Interviewer: A catalytic cysteine sits in this site on a bacterial thioredoxin-dependent peroxiredoxin, an enzyme that reduces peroxides. Here are the two chains.

Target: MASSKLLEVGTRAPAFGLKDQDGTLRRLSHFKGRPVVLYFYPRDMTSGCTAQACEFRDQFPDFAALEVPVLGISPDAVDSHRKFADKHDLPFTLLADPKDDSGTPAVCEKYGVWQEKSMYGRRYKGVVRTTYLISPTGRITHRFDKVKPKEHAALVLQKLHEIA

Starting design, a 64-residue minibinder: QSPNEMLEDMKEFFHVQMHDQDDEILDAGKGWSEERKDQVRAVFKERVNTFMDAYDRLKAIVNQ

Co-folded model of the target and the binder:
């Protein structure tokens, strides 16, 4: 199967409407006027995704001081996100992009992060860990590829300070 | 949630968890010889194959 491709810097971030961990509909357009950190991760409660989320939590006062929302997206359901946020005291928004009838999380697909992956020769589809920085006018200003969970939030903050 | 959806969920969790942990171990071992890295990768591969064999057996039983 052909894998989708990551979006290029300078392109318009695709629109979305996804429910957060409280069941509230969030649209990308609701964040116009502020830079946005939009990060994609594969699955709640795994050790890597937990480490990444906890680092964003620990740095959250710095993101809040910059008035930059942090939005995490995964194919997990709303109630999974609620449990994940409760367990780890996550103060930022988690958006549910559950698989459609074809087995595809639609927003992950639109952002090019739903790709064929390989683990020791075994192929499967999954989210490749990616972070997009989105300008106040809705364009991608930076992309972090092949994101490793640890130390990522600090790199995102560093980039936000460079752009400011 | 059906038993098949639960099994698929279990497999997806395994893949994400093992990928991140295996990658972290190899990164910590970046100073190892290529031979040692290959030995470690071979054990990781064996683990994935063992899990998938068990997963396939479970799926077959559930779908009887």
């Amino acid at each position: 199967m052909a894998s989708s491709k990551l979006l290029e810097v300078g392109t318009r971030a695709p629109a979305f409407g996804l429910k957060d961990q409280d069941g509230t509909l969030r649209r990308l357009s609701h964040f116009k006027g502020r830079p946005v950190v939009l990060y994609f991760y594969p699955r709640d409660m795994t050790s890597g995704c937990t480490a990444q989320a906890c680092e964003f939590r620990d740095q959250f006062p710095d993101f809040a001081a910059l008035e930059v929302p942090v939005l995490g997206i995964s194919p997990d359901a709303v109630d999974s996100h609620r449990k994940f946020a409760d367990k780890h005291d996550l103060p930022f928004t988690l958006l549910a992009d559950p698989k459609d009838d074809s087995g595809t999380p639609a927003v992950c697909e639109k952002y090019g992060v739903w790709q064929e992956k390989s683990m020791y020769g075994r192929r499967y589809k999954g989210v490749v860990r990616t972070t997009y920085l989105i300008s106040p006018t809705g364009r991608i200003t930076h992309r972090f590829d092949k994101v490793k969970p640890k130390e990522h939030a600090a790199l995102v903050l560093q980039k936000l300070h460079e752009i400011a | 949630q059906s038993p098949n959806e639960m099994l698929e969920d279990m497999k997806e969790f395994f893949h994400v968890q093992m990928h991140d942990q295996d990658d972290e171990i190899l990164d910590a071992g970046k100073g190892w010889s290529e031979e040692r890295k290959d030995q470690v990768r071979a054990v990781f591969k064996e683990r994935v194959n063992t899990f998938m064999d068990a997963y396939d057996r479970l799926k077959a039983i559930v779908n009887q």

How do they meet?

Designer: Every structure and outcome here is a computed prediction, with no laboratory measurement behind it. That cysteine is the target's C49. The binder's first helix runs past the neighbouring T46, S47 and G48, pairing acidic side chains with the target's R43, K99, R129 and K150. Both binder helices reach a second patch, the target's M119, Y120, R122 and Y124. Each variant is compared with the template, the leading design at that point.

Interviewer: What does F13W+E24R do in the first helix?

Designer: Predicted affinity decreases sharply. The binder's F13 rests against the target's R43, M45 and T46, and the larger tryptophan loses M45. Reversing the charge at 24 removes a salt bridge to the target's K150, plausibly a real cost. New polar contacts to the target's S47 and R122 don't compensate.

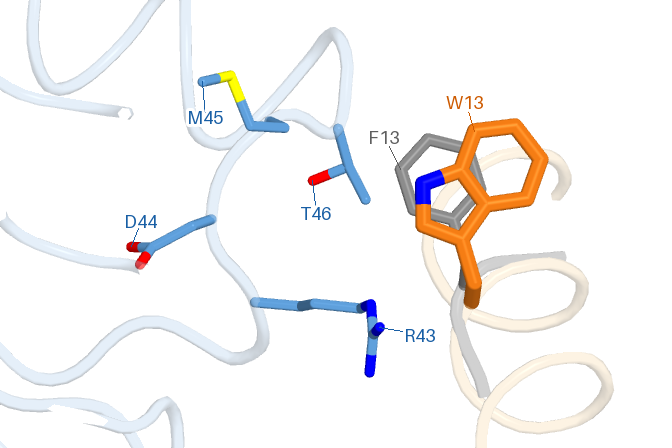
F13W beside target R43, M45 and T46, with the old side chain gray, the new one orange and target residues blue. The close-ups each come from a single predicted structure, whose polar contacts are dashed; the description keeps to bonds found in a majority of the models.

Interviewer: And F13E+K45Y, one mutation in each helix?

Designer: That scores far below the template, and the complex can't be placed reliably. Glutamate brings charge where a ring lay against the target, while tyrosine replaces a flexible lysine alongside the target's Y120. Either could be responsible.

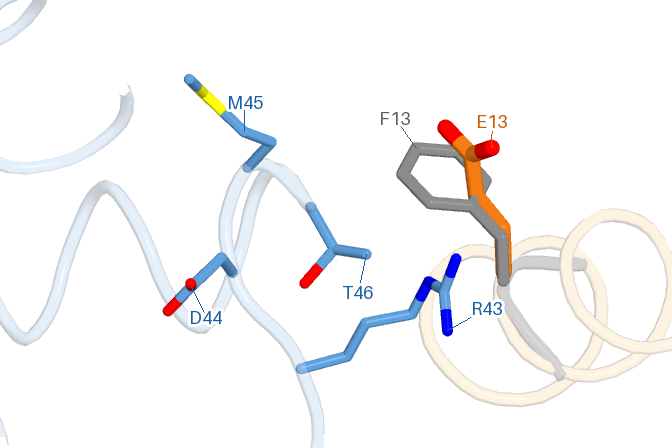
F13E with target R43, D44, M45 and T46.

Interviewer: How about E24V+R41K?

Designer: It is a poorer predicted binder. In the second helix, lysine only grazes the target's Y120, as arginine did. Valine can't form the salt bridge to the target's K150, which makes position 24 the likelier cause.

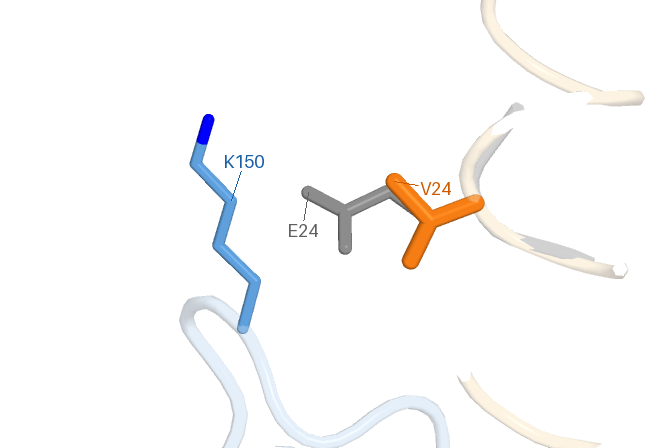
E24V and target K150.

Interviewer: What happens with M18Q+D22T?

Designer: Predicted affinity decreases steeply, leaving no trustworthy arrangement to inspect. In the template's first helix, M18 leans on the target's M119 and D22 hydrogen-bonds to its Y120. A more polar glutamine and an uncharged threonine may weaken both holds on that patch.

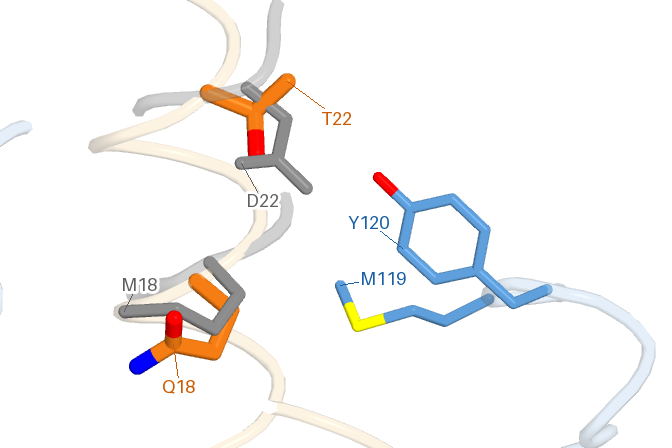
M18Q and D22T near target M119 and Y120.

Interviewer: And H15I+F44M?

Designer: It scores about level with the template, which stays. Isoleucine in the first helix keeps histidine's contacts with the target's M119 and Y124, and methionine in the second keeps phenylalanine's with Y120. Nonpolar surface seems sufficient to maintain both.

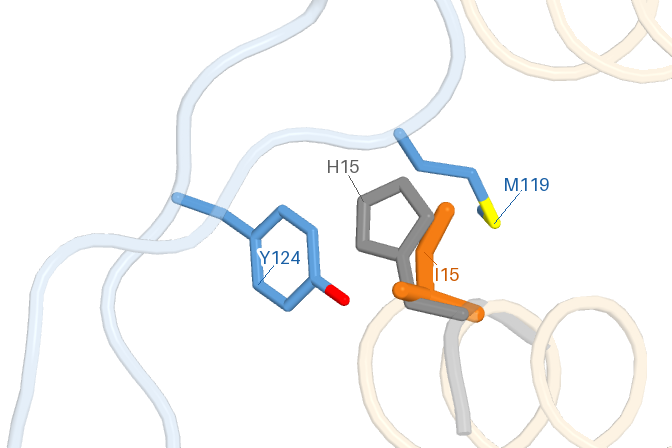
H15I with target M119 and Y124.

Interviewer: What comes of D20Q+F44Y?

Designer: A much poorer predicted binder, with no dependable docking. The template's D20, in the first helix, sits against the target's G48 and forms a salt bridge with its R129. Neutral glutamine can't supply that charge, though the hydroxyl added at 44 could also matter.

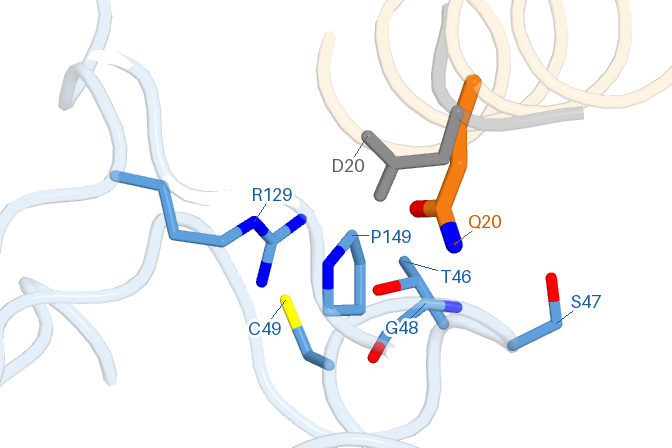
D20Q laid onto the earlier design's pose, with target S47, G48, C49 and R129.

Interviewer: Take E24N+V48K.

Designer: It scores well below the template, and its position on the target is uncertain. V48, in the second helix, normally nestles against the target's M119 and Y120. Lysine would put a positive charge there, near the target's R122, while asparagine gives up the charge facing K150.

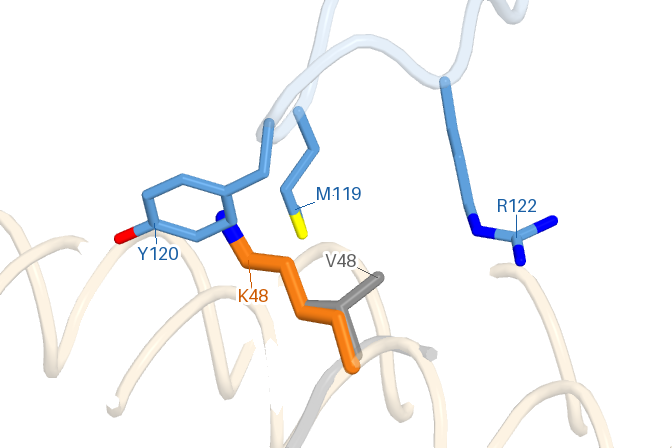
V48K laid onto the earlier design's pose, with target M119, Y120 and R122.

Interviewer: What about E12G+E24R?

Designer: There is a large decrease in predicted affinity. The first helix loses its salt bridges from E12 to the target's K99 and from E24 to K150. Glycine may also loosen the helix. Both large losses involving E24R cast suspicion on it, but it never appears alone.

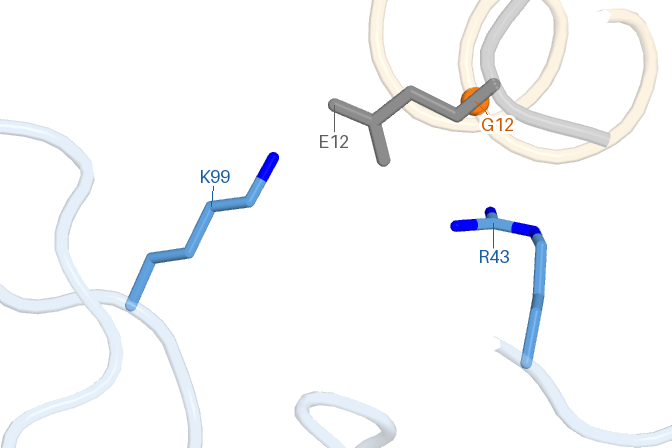
E12G with target R43 and K99.

Interviewer: How does Q17T+N49W fare?

Designer: It scores below the template. Q17, in the first helix, hydrogen-bonds to the side chain and backbone of the target's S47, which threonine seems too short to reach. In the second helix, tryptophan trades a hydrogen bond with the target's R122 for packing and bonds to Y120's backbone, apparently without making up the difference.

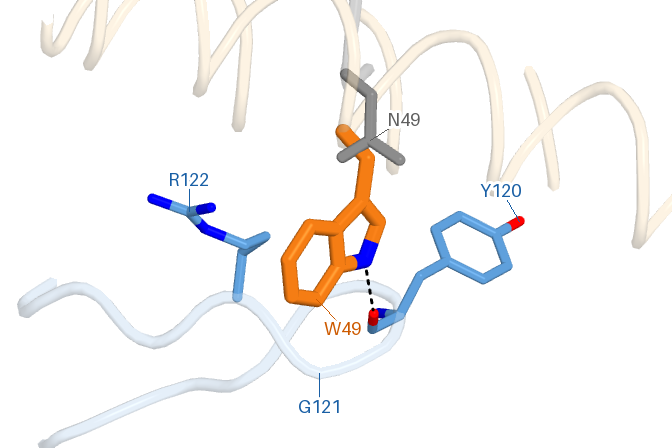
N49W beside target Y120, G121 and R122.

Interviewer: And D20H+M52H?

Designer: Predicted affinity decreases greatly, and no convincing complex emerges. Histidine is bulkier than D20 and lacks its negative charge for the target's R129. The second helix also loses the methionine lying along the target's R122, so the blame can't be assigned to one position.

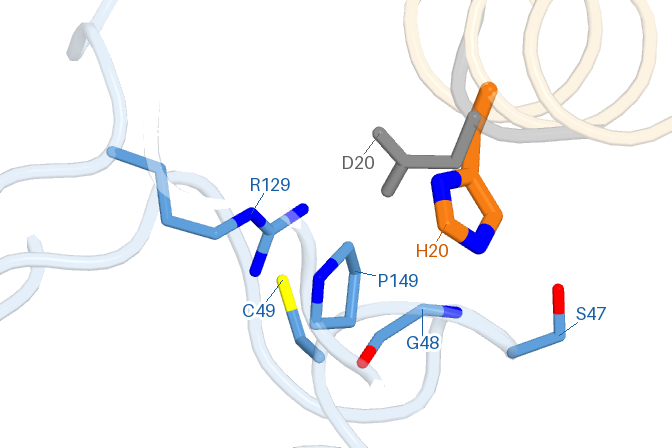
D20H laid onto the earlier design's pose, with target G48, C49 and R129.

Interviewer: What does H15F+H19G do in the first helix?

Designer: Predicted affinity increases, and this becomes the template. Phenylalanine keeps the target's M119 and Y124 and adds R122. Position 19 only skims M119 either way, but the binder's D20 now hydrogen-bonds to the target's G48 backbone, and D22 settles against M119 and Y120. The ring may fill the patch better, or glycine may make room for a closer approach.

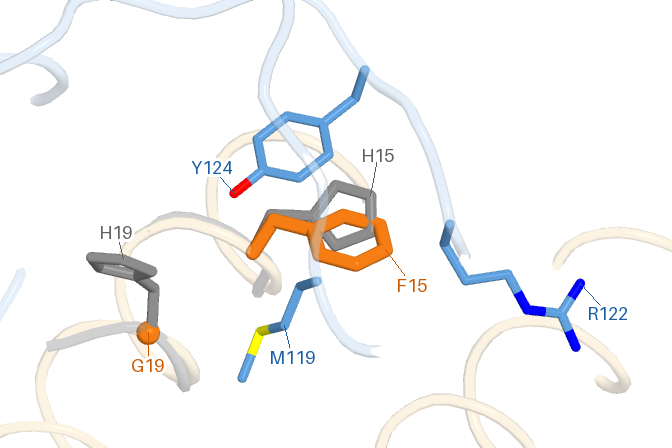
H15F and H19G with target M119, R122 and Y124.

Interviewer: How about R41P+V48A in the second helix?

Designer: That is a far poorer predicted binder. Alanine loses valine's contact with the target's M119 and R122, and proline withdraws from Y120 and may distort the helix. The binder's D22 packing and E24 salt bridge go too, suggesting a wider disturbance.

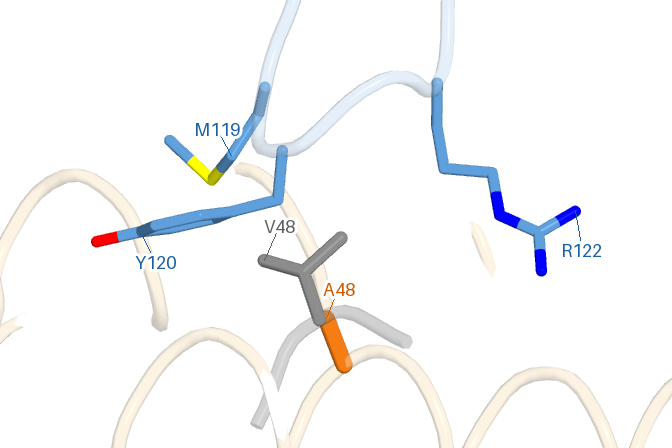
V48A with target M119, Y120 and R122.

Interviewer: And R41L+K45A?

Designer: Predicted affinity is essentially unchanged, so the template stands. Leucine hardly reaches the target's Y120, but alanine still touches it and the binder's V48 joins in, while some first-helix contacts lapse. Neither positive charge appears essential.

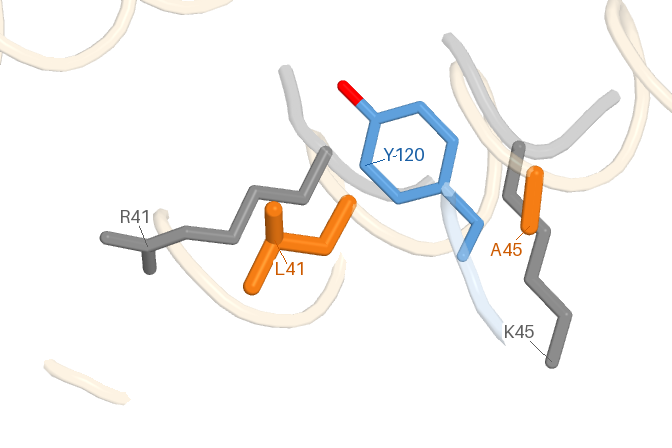
K45A and R41L around target Y120.

Interviewer: What follows from Q17E+D22E?

Designer: It scores above the template and replaces it. E17 retains the hydrogen bonds to the target's S47, and its packing shifts there from T46. A carboxylate could suit the backbone NH groups at the start of that target helix. The longer E22 keeps M119 and Y120, and the binder's R41 gains a backbone hydrogen bond with Y120. The two mutations can't be credited separately.

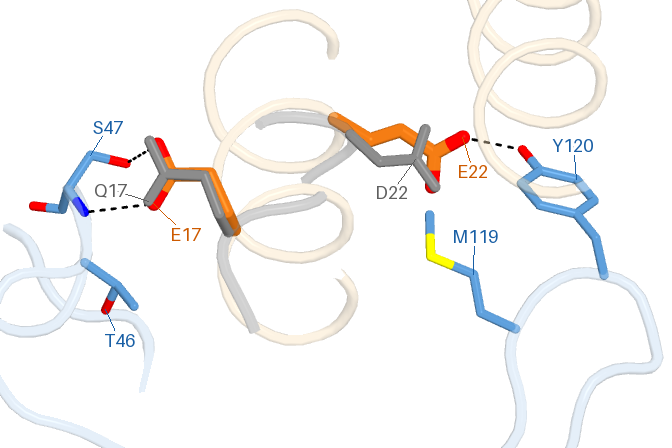
D22E and Q17E with target T46, S47, M119 and Y120.

Interviewer: Then E17N+R41Y?

Designer: Predicted affinity decreases. Asparagine still hydrogen-bonds to the target's S47, and tyrosine preserves the backbone bond with Y120, so the contacts don't explain it well. Losing charge or length at 17 is a possibility.

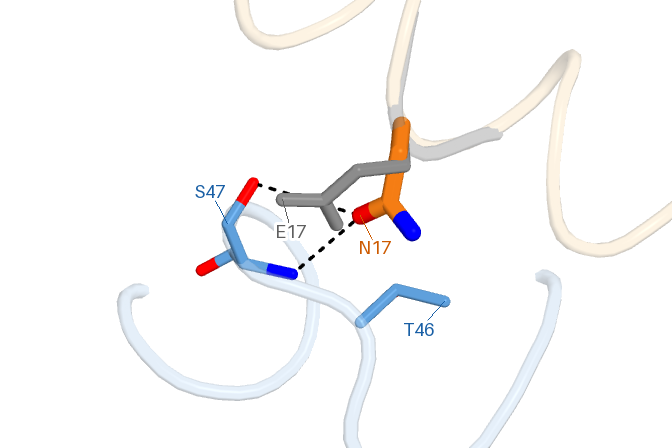
E17N beside target T46 and S47.

Interviewer: What about K11A+F15L?

Designer: The variant is a poorer predicted binder. Alanine drops the first helix's faint contact with the target's R123 and Y124. Leucine holds Y124 but loses M119 and R122, and the binder's V48 and N49 let go of R122 too. Since isoleucine earlier kept M119, spanning the patch probably matters more than just being nonpolar.

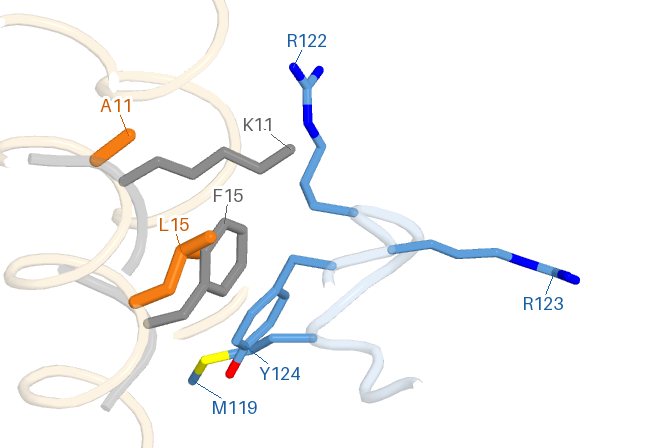
F15L and K11A with target M119, R122, R123 and Y124.

Interviewer: How does E22D+V48I compare?

Designer: It scores below the template. Aspartate contacts the same target residues as glutamate, and isoleucine even adds Y120, but the binder's R41 loses its backbone hydrogen bond to Y120. That bond arrived alongside E22, hinting that the longer acid fits better, although crowding at 48 is also possible.

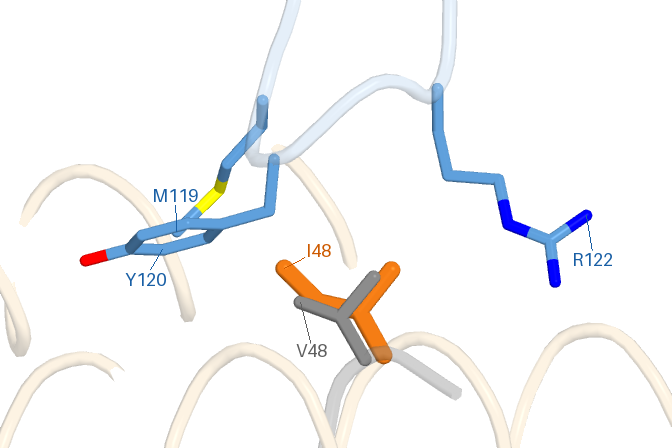
V48I against target M119, Y120 and R122.

Interviewer: And K11V+F13G?

Designer: Predicted affinity decreases. Valine makes no lasting contact, and glycine leaves only a trace of phenylalanine's contact with the target's R43 and T46, and none with M45. Lost packing and a more flexible helix are both reasonable explanations.

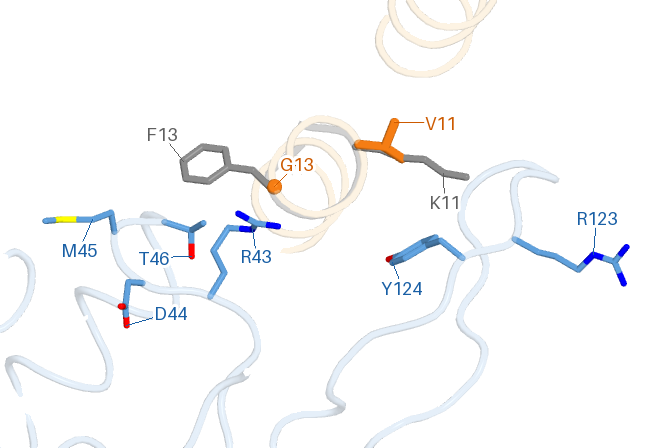
F13G and K11V with target R43, M45, T46, R123 and Y124.

Interviewer: What does E5Q+F13H do?

Designer: It is a better predicted binder and becomes the template. Histidine lies against only the target's R43, but the binder's D9 regains a backbone hydrogen bond with R43 and K11 settles on Y124. Early in the first helix, Q5 brushes the target's D101, so removing the negative charge may ease repulsion. Either mutation could account for the gain.

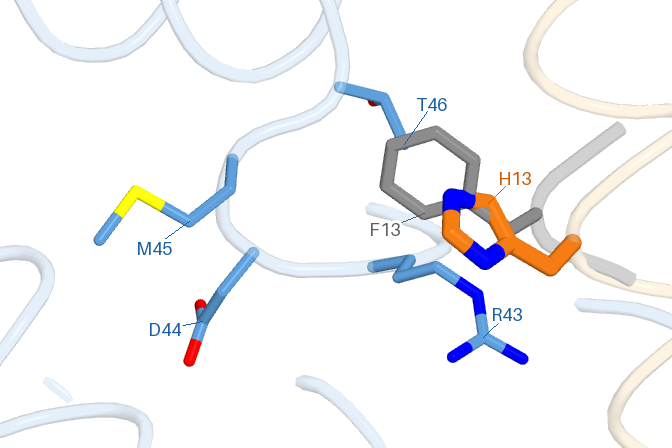
F13H with target R43, D44, M45 and T46.

Interviewer: Which design comes out best overall?

Designer: That one, carrying E5Q+F13H+H15F+Q17E+H19G+D22E. It scores far above the start, and its interface is predicted with confidence.

Final design: QSPNQMLEDMKEHFFVEMGDQEDEILDAGKGWSEERKDQVRAVFKERVNTFMDAYDRLKAIVNQ

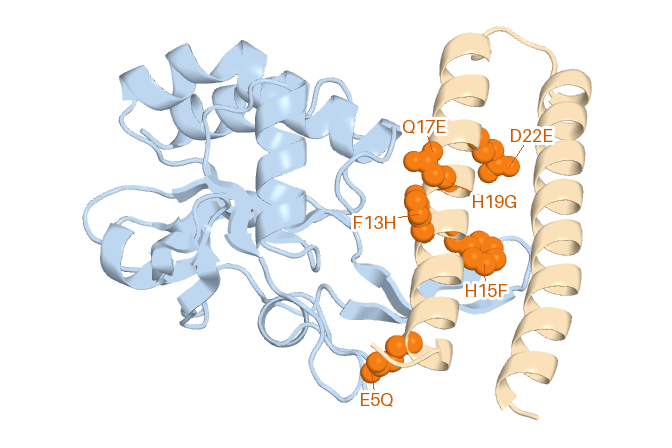
The whole final complex, with the target pale blue, the binder pale orange and side chains that differ from the start as orange spheres.

Interviewer: So what does this target want from a binder?

Designer: The predictions favor an acidic first helix: D9 and E12 facing the target's R43 and K99, D20 facing R129 and the G48 backbone, and E17 accepting a hydrogen bond from the S47 backbone. Between these, the binder's V16 covers the target's P42 and T46, and a modest ring such as H13 suits R43.

Around the target's M119, Y120, R122 and Y124, they favor close, mostly nonpolar packing from the binder's F15, M18, V48 and M52, with hydrogen bonds from E22 and N49 and a small residue at 19. Positions 41, 44 and 45 tolerate some substitutions.

Because mutations come in pairs, the cautions are inferences. The predictions argue against removing the acid at 20, putting proline at 41, changing the size or charge of V48, shortening residue 17, or using glycine, glutamate or tryptophan at 13. They also favor keeping E24: its salt bridge is absent from the final model, but every variant replacing it scores below its template.